The target is thioredoxin from Sordariomycetes.

Target sequence: MVVHNVKSKEEFNAKLANTEETPLIILDAFATWCGPCKAIAPILANLSNTEAHTGLHFVKIDVDEVPDLSQDLGIRAMPTFLIFKNGEKVDEVVGANPNALTAAVKKYAAEFPPKVTTSEEKAE

Starting minibinder sequence: DDDDDEDEEEIEREMERVKELNEEYYDYFVEKNGGSGIFTAEEIEEMQRFDDLLFEKYLELYELKKKR

Computed backbone of the complex, before any changes:
């Protein structure tokens, strides 16, 4: 699974600010005790394995572990998926909606990368 | 309030009960589903309704804790 567990508000804000390394961020706001979060987790994991690349990063926050960030982001339902492009929130998927999540991830994955490919570094 | 630590502990216990109840509902859905972990859209929608209510309670308790 390529979904990175962010453990603090400061860690997330650093990723958000680093638009050269993380131009697109898919954030999963969840809790370990959240049933619909558990139900959609395999779908998110599969998307992260198929769509993740140098510019598209999957992260997650546990609202119980990082409640200050959860409050700042306005999380009112779980799961909530927020999509950030170049440091700005551009989309969200509220609740466990596999089709909406998949469509959103694929939409933004298709827009990236405009400038950078990892394939150049793996030329043999 | 001359015993804020005890009030905070009570709020935290209530938050833990919310989490336990959510886990109990999820276990119910897994048992009903035969343990497969593959859920229908109707099952996910029902899970979402329970989680919405429990998360609302969680947020209320967190707000009470934060006011301390």
């Amino acid at each position: 699974m390529v979904v990175h567990n962010v453990k603090s508000k400061e860690e997330f804000n650093a990723k958000l600010a680093n638009t050269e390394e993380t131009p697109l961020i898919i954030l999963d706001a969840f809790a370990t005790w959240c049933g619909p979060c558990k139900a959609i987790a395999p779908i998110l994991a599969n998307l992260s394995n198929t769509e993740a690349h140098t510019g598209l990063h999957f992260v997650k926050i546990d609202v119980d572990e990082v409640p200050d960030l959860s409050q700042d982001l306005g999380i009112r339902a779980m799961p909530t998926f927020l999509i950030f492009k170049n440091g700005e929130k551009v989309d969200e998927v509220v609740g466990a909606n596999p089709n909406a999540l998949t469509a959103a991830v694929k939409k933004y994955a298709a827009e990236f990368p405009p400038k950078v490919t990892t394939s150049e570094e793996k030329a043999e | 309030d001359d015993d804020d630590d005890e009030d905070e502990e009570e709020i935290e216990r209530e938050m833990e009960r919310v989490k336990e109840l959510n886990e109990e509902y999820y276990d119910y859905f897994v048992e009903k589903n035969g343990g497969s972990g593959i859920f229908t859209a109707e099952e996910i929608e029902e899970m979402q309704r329970f989680d919405d209510l429990l998360f609302e309670k969680y947020l209320e308790l967190y707000e009470l804790k934060k006011k301390r």

Every structure and outcome below is a computer prediction, with nothing measured in the laboratory.

The first round makes the binder replacements Lys19Met and Gln48Arg, and predicted binding is far weaker. In the starting design, Lys19 lies against the target's Trp33 and forms a salt bridge with its Asp64, while Gln48 hydrogen-bonds to the target backbone at Met78 and Ala96. The variant cannot be placed reliably, so its contacts are unknown and neither replacement can be singled out.

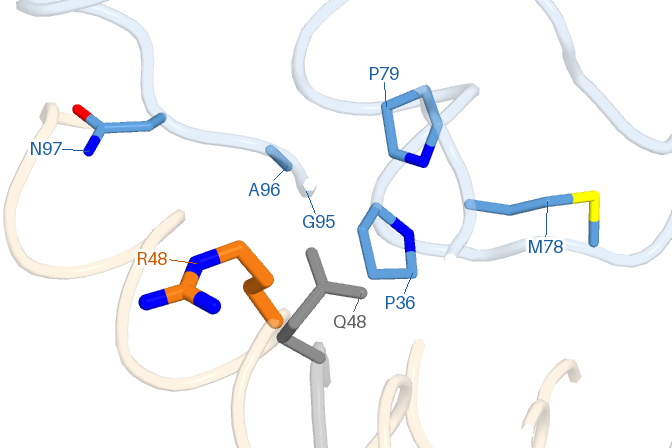
Gln48Arg near target Pro36, Met78 and Ala96, with the old side chain gray, the new one orange and target residues blue. Here and below, any dashes link polar atoms that lie close in one sampled model; the text goes by what most predictions agree on, which may be fewer bonds.

With Phe39Val and Gln48Asn in round two, predicted affinity decreases relative to the start. Valine still touches target Ala39. Asparagine keeps the hydrogen bond to target Ala96 but loses the bond to Met78 and the contact with Pro36, suggesting that the shorter amide cannot span this site.

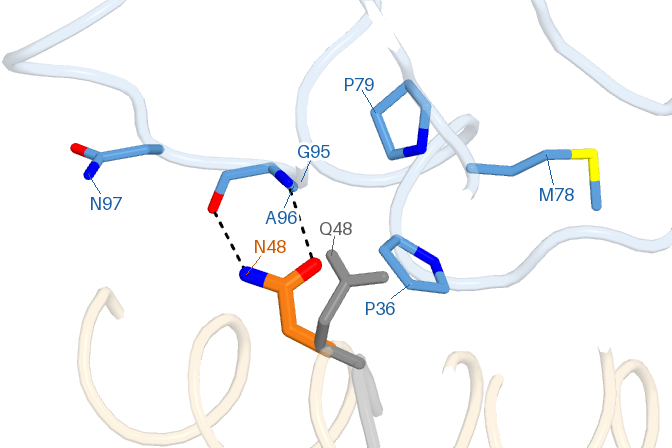
Gln48Asn beside target Pro36, Met78, Gly95 and Ala96.

Round three tries Leu59Tyr alone, which leaves predicted binding about the same. The ring extends leucine's contact with target Arg76 to Ala77 and Met78. Among other shifts, however, binder Phe55 loses target Ile75 and Arg76, and binder Lys19 loses its salt bridge. Gains and losses may cancel, and the starting design remains the current lead.

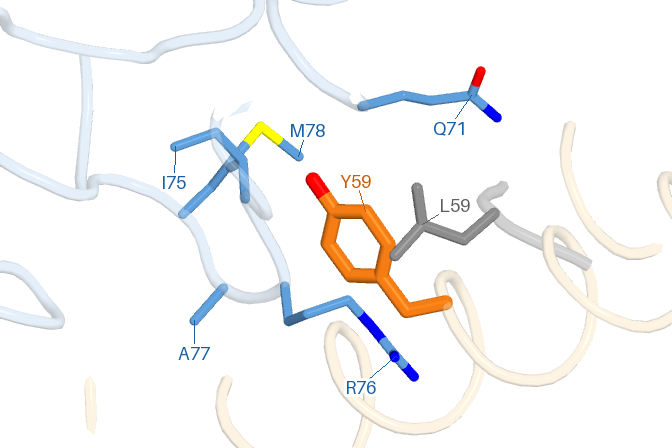
Leu59Tyr beside target Arg76, Ala77 and Met78.

Lys19Ile, Phe55Tyr and Tyr62Ile together give a poorer predicted binder in round four. Ile19 retains target Trp33 but cannot pair with Asp64, Tyr55 gives up target Val63 and Ile75, and Ile62 no longer reaches target Pro67 or Gln71. Any of these losses could contribute.

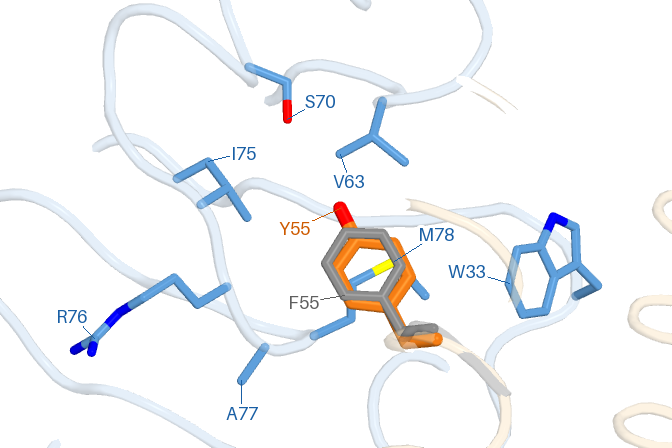
Phe55Tyr among target Val63, Ile75, Arg76 and Met78.

Round five combines Tyr26Thr, Asp51Ala and Glu63Lys, and the modelled interaction is essentially unchanged. Thr26 loses target Lys38 but gains a backbone hydrogen bond to Gly35. Ala51 keeps target Pro36 while losing Cys34, and binder position 63 only grazes target Gln71 with either charge. The combination seems tolerated but is not carried forward.

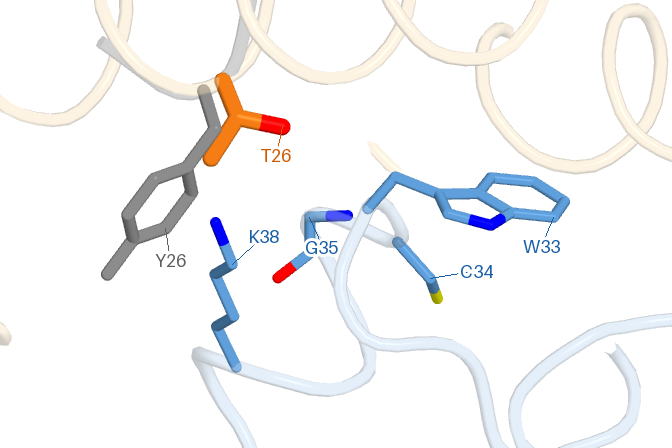
Tyr26Thr beside target Gly35 and Lys38.

When round six introduces Asp51Tyr and Tyr58Lys, the modelled interaction gets weaker. Tyr51 adds contacts with target Trp33 and Met78, but Lys58 merely brushes Trp33, whereas the original tyrosine rests against it and hydrogen-bonds to target Asp64. The salt bridge from binder Lys19 also disappears. Extra contact at one position evidently does not guarantee a gain overall.

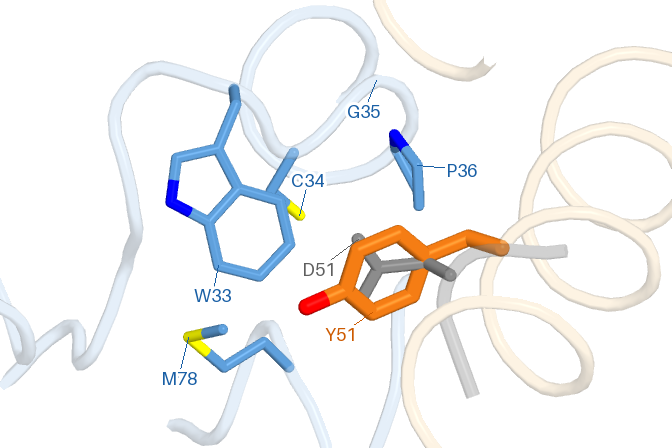
Asp51Tyr near target Trp33, Cys34, Pro36 and Met78.

Round seven brings Asn22Phe, Met47Ile and Phe55Glu, and predicted affinity decreases. Phe22 cannot reproduce asparagine's hydrogen bonds to the target backbone at Trp33 and Gly35, while Ile47 still meets target Pro36. Glu55 bonds to the backbone of target Met78 but abandons the rest of the largely nonpolar patch that phenylalanine covers, plausibly a poor setting for a charge.

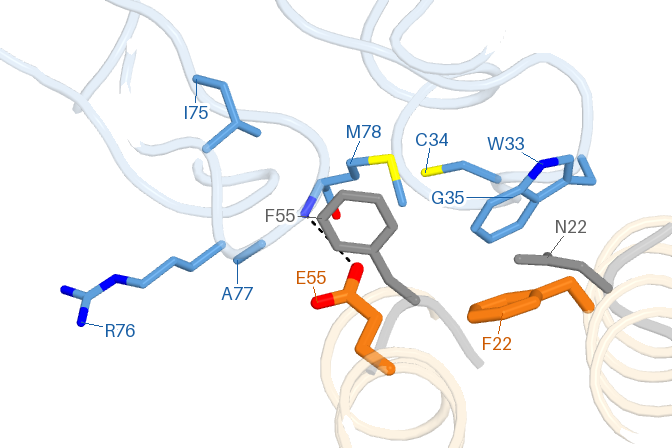
Phe55Glu and Asn22Phe with target Trp33, Gly35, Ile75 and Met78.

In round eight, Glu23Leu, Phe39Ala and Glu63Pro produce a much poorer predicted binder. The original residues touch target Trp33, Ala39 and, faintly, Gln71, respectively, but no dependable arrangement emerges for the variant. Proline may disrupt the binder's second helix, although its effect cannot be separated from the others.

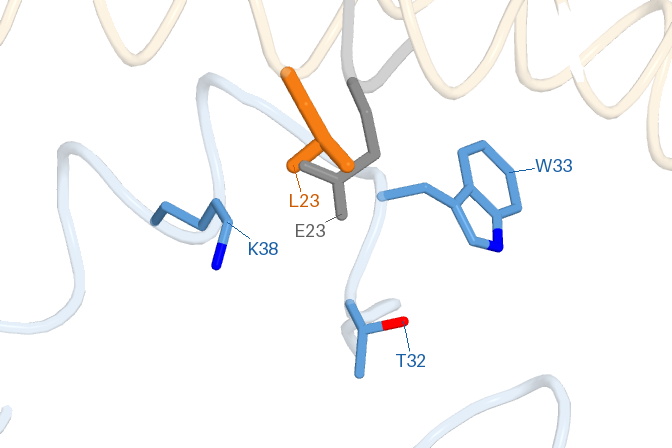
Glu23Leu near target Thr32, Trp33 and Lys38.

Round nine pairs Lys19Asn with Asn22Lys, and predicted binding is far weaker. Again the binder's placement is uncertain. Removing the partner of target Asp64 while putting a long, positive side chain where asparagine bonds to the target backbone is a possible explanation.

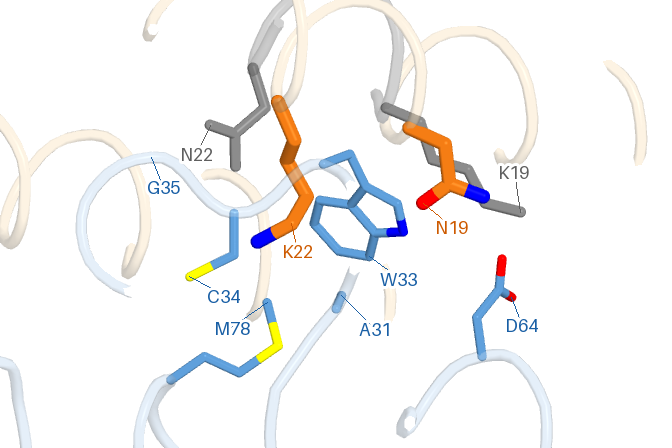
Asn22Lys and Lys19Asn, with the variant laid onto the earlier design's pose, near target Trp33, Gly35 and Asp64.

Round ten makes Asn22Asp alone, and predicted affinity increases. Aspartate lies against target Trp33 and Cys34, yet lacks asparagine's backbone hydrogen bonds, so the contacts do not readily explain the gain. The replacement preserves size while adding negative charge, and the variant becomes the current lead.

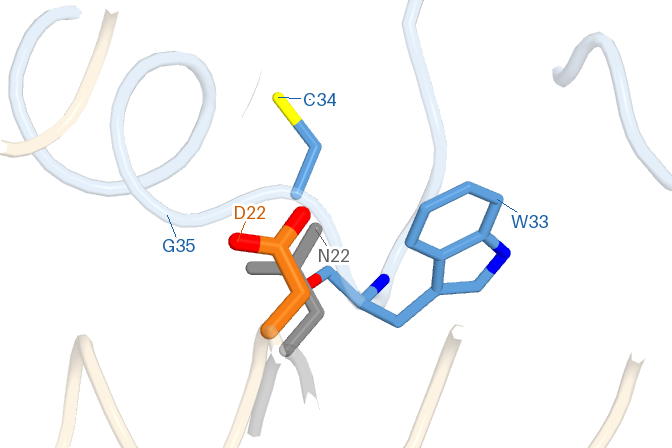
Asn22Asp beside target Trp33, Cys34 and Gly35.

Adding Glu9Ala, Glu46Ala and Asp51Ser in round eleven makes the modelled interaction stronger. Binder positions 9 and 46 have no lasting target contact before or after, and Ser51 keeps target Pro36 while losing Cys34. Elsewhere, binder Asp22 gains a hydrogen bond to the backbone of target Gly35, and binder Glu23 a salt bridge to target Lys38. Removing a charge beside proline's nonpolar ring may help, as may alanine's preference for helices, but neither effect is isolated. All three replacements are carried forward.

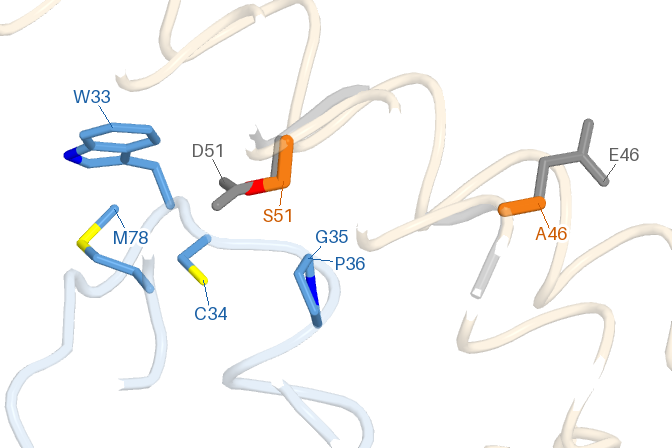
Asp51Ser and Glu46Ala, shown with target Cys34, Gly35 and Pro36.

With Asp3Val and Glu23Met in round twelve, predicted affinity holds about level. Binder position 3 stays out of the interface, and Met23 keeps target Trp33 while giving up the salt bridge to Lys38. That bridge therefore appears dispensable here. The current lead is unchanged.

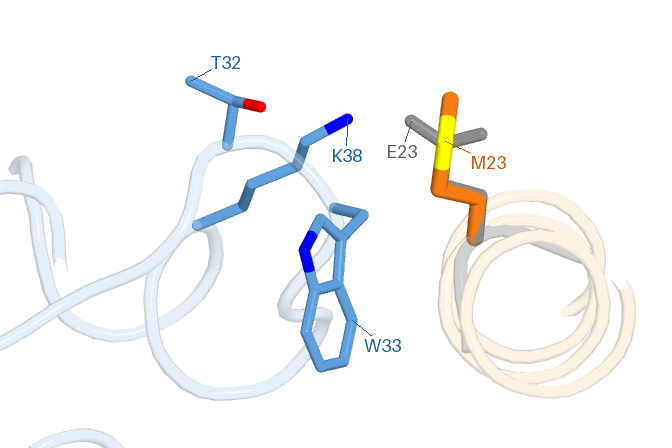
Glu23Met beside target Trp33 and Lys38.

Round thirteen tests Lys19Ile by itself, and predicted binding is weaker. Isoleucine still touches target Trp33, but the salt bridge to target Asp64 is gone, as is that between binder Glu23 and target Lys38. Nonpolar contact alone seems an inadequate substitute for a lysine near this acidic residue, consistent with round four.

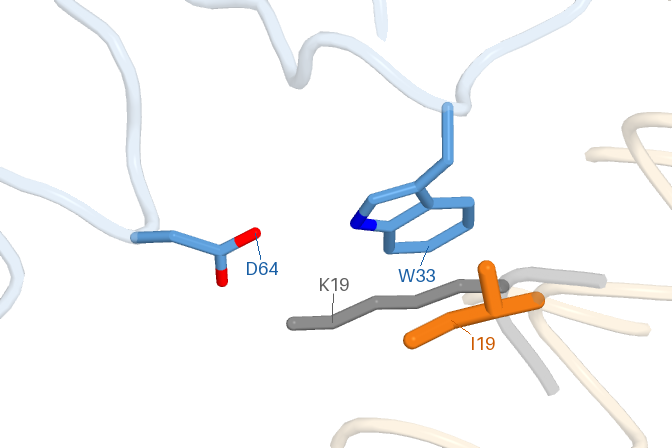
Lys19Ile beside target Trp33 and Asp64.

Tyr58Glu, the sole replacement of round fourteen, makes the modelled interaction much weaker. Glutamate keeps neither the contact with target Trp33 nor the hydrogen bond to Asp64. The binder shifts, its Asp22 leaving target Trp33 and Cys34 and its Lys19 losing the salt bridge. Tyrosine probably anchors this region, and an acid in its place may also be repelled by target Asp64.

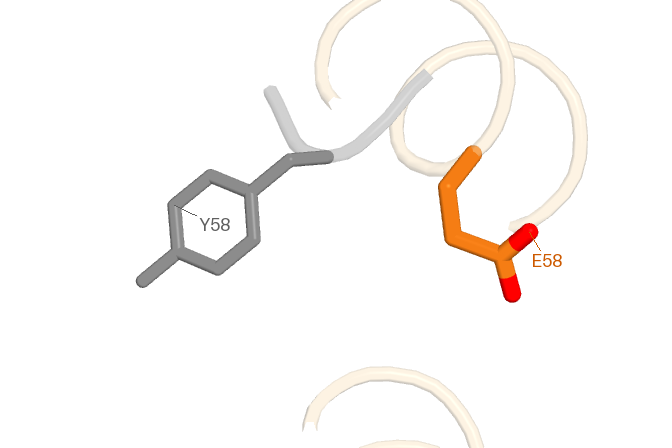
Tyr58Glu, with the old binder laid onto the new pose and no target residue close enough to be drawn.

Round fifteen combines Lys19Asp and Tyr58Arg, and predicted affinity decreases sharply. Both new side chains touch target Trp33, but neither engages Asp64, and binder Phe55 loses target Ile75 and Ala77. A positive charge at binder position 58 thus fails to make up for the missing lysine and tyrosine, perhaps partly because Asp19 sets like charges close together.

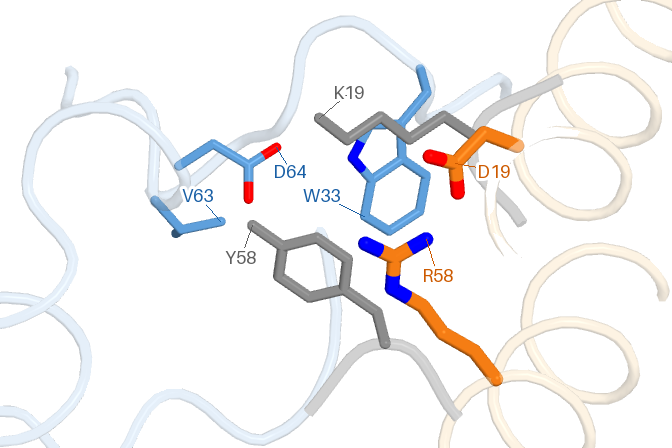
Lys19Asp and Tyr58Arg near target Trp33, Val63 and Asp64.

Val18Ile and Ser36Glu give a better predicted binder in round sixteen. Isoleucine, one carbon larger, reaches target Trp33 where valine does not, while binder loop position 36 makes no persistent contact in either form. Binder Met47 and Phe55 pick up target Pro36 and Val63, respectively, although binder Lys19 loses its salt bridge. Fuller covering of the tryptophan is a plausible cause, but Glu36 may contribute too. Both replacements enter the current lead.

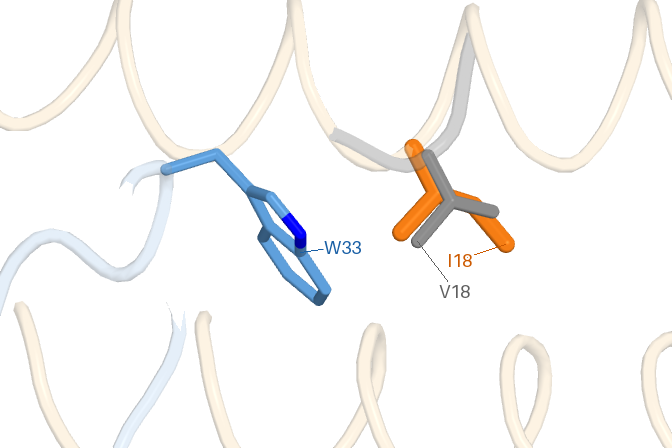
Val18Ile beside target Trp33.

Round seventeen couples the reversion Ile18Val with Gln48Lys, and predicted binding is far weaker. Val18 loses target Trp33, and Lys48 only skims target Pro36, Val94, Gly95 and Ala96, without glutamine's backbone hydrogen bonds. Unlike an amide, lysine's side chain cannot both donate and accept such bonds. The return of the salt bridge from binder Lys19 does not compensate.

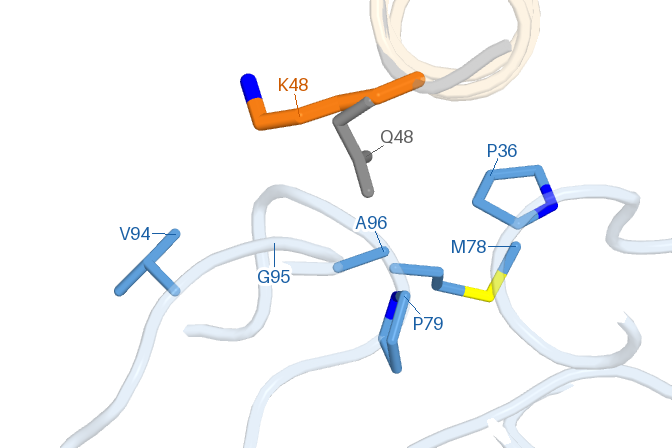
Gln48Lys among target Pro36, Met78, Gly95 and Ala96.

After Glu14Gln in round eighteen, the modelled interaction stays much as it is. Neither side chain makes sustained contact with the target, which probably explains the indifference to charge here. The replacement is not kept.

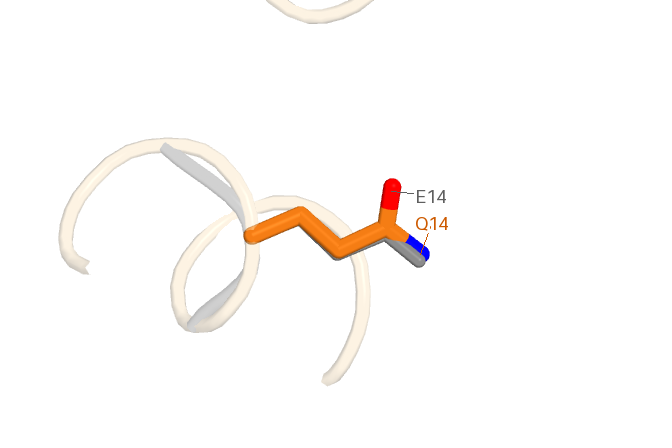
Glu14Gln, with no target residue close enough to be drawn.

Round nineteen introduces Gln48Met, Asp52Phe and Phe55Tyr, and predicted affinity decreases greatly. Met48 occupies glutamine's site without its hydrogen bonds, Phe52 firms up a faint contact with target Ala77, and Tyr55 trades target Val63 and Ile75 for Trp33. Added nonpolar contact apparently cannot repay these losses, though the individual effects remain unresolved.

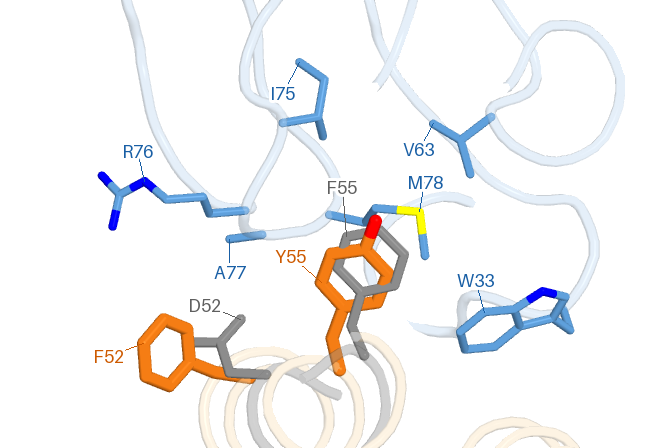
Phe55Tyr and Asp52Phe with target Trp33, Val63, Ile75 and Ala77.

The best design overall is that of round sixteen, a far better predicted binder than the start, with a confidently modelled interface. It carries Glu9Ala, Val18Ile, Asn22Asp, Ser36Glu, Glu46Ala and Asp51Ser.

Final sequence: DDDDDEDEAEIEREMERIKELDEEYYDYFVEKNGGEGIFTAEEIEAMQRFSDLLFEKYLELYELKKKR

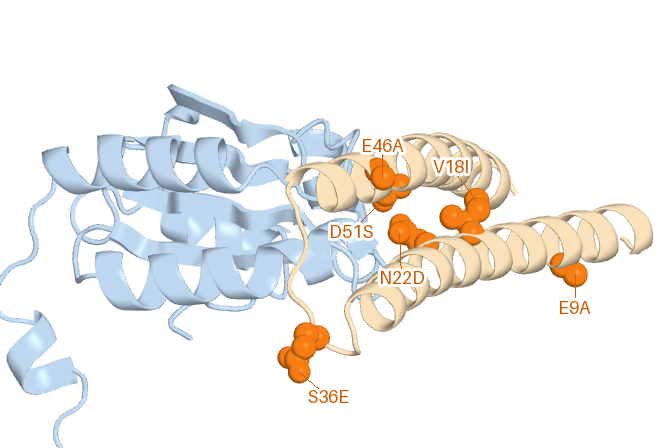
The whole final complex, with the target pale blue, the binder pale orange and side chains that differ from the start as orange spheres.

The predictions favor a binder that surrounds target Trp33, here with Ile18, Lys19, Asp22, Glu23 and Tyr58. Single replacements give the clearest evidence: aspartate outperforms asparagine at 22, lysine outperforms isoleucine at 19, and tyrosine, which also hydrogen-bonds to target Asp64, far outperforms glutamate at 58. Salt bridges are less reliable guides, since the best design lacks the one from Lys19, and position 23 appears to accept methionine.

Elsewhere the evidence comes mainly from combined replacements and is less certain. It favors glutamine at binder position 48, whose amide reaches the target backbone at Met78 and Ala96, phenylalanine at 55 against target Val63 and Ile75 through Met78, and a small, uncharged residue at 51 beside target Pro36. Every variant that alters binder position 19, 48, 55 or 58 has weaker predicted binding. The predictions argue against exchanging the rings at 55 and 58 for charged side chains, against giving up the backbone hydrogen bonds of Gln48 for bulk or charge, and, more tentatively, against proline within the binder's second helix.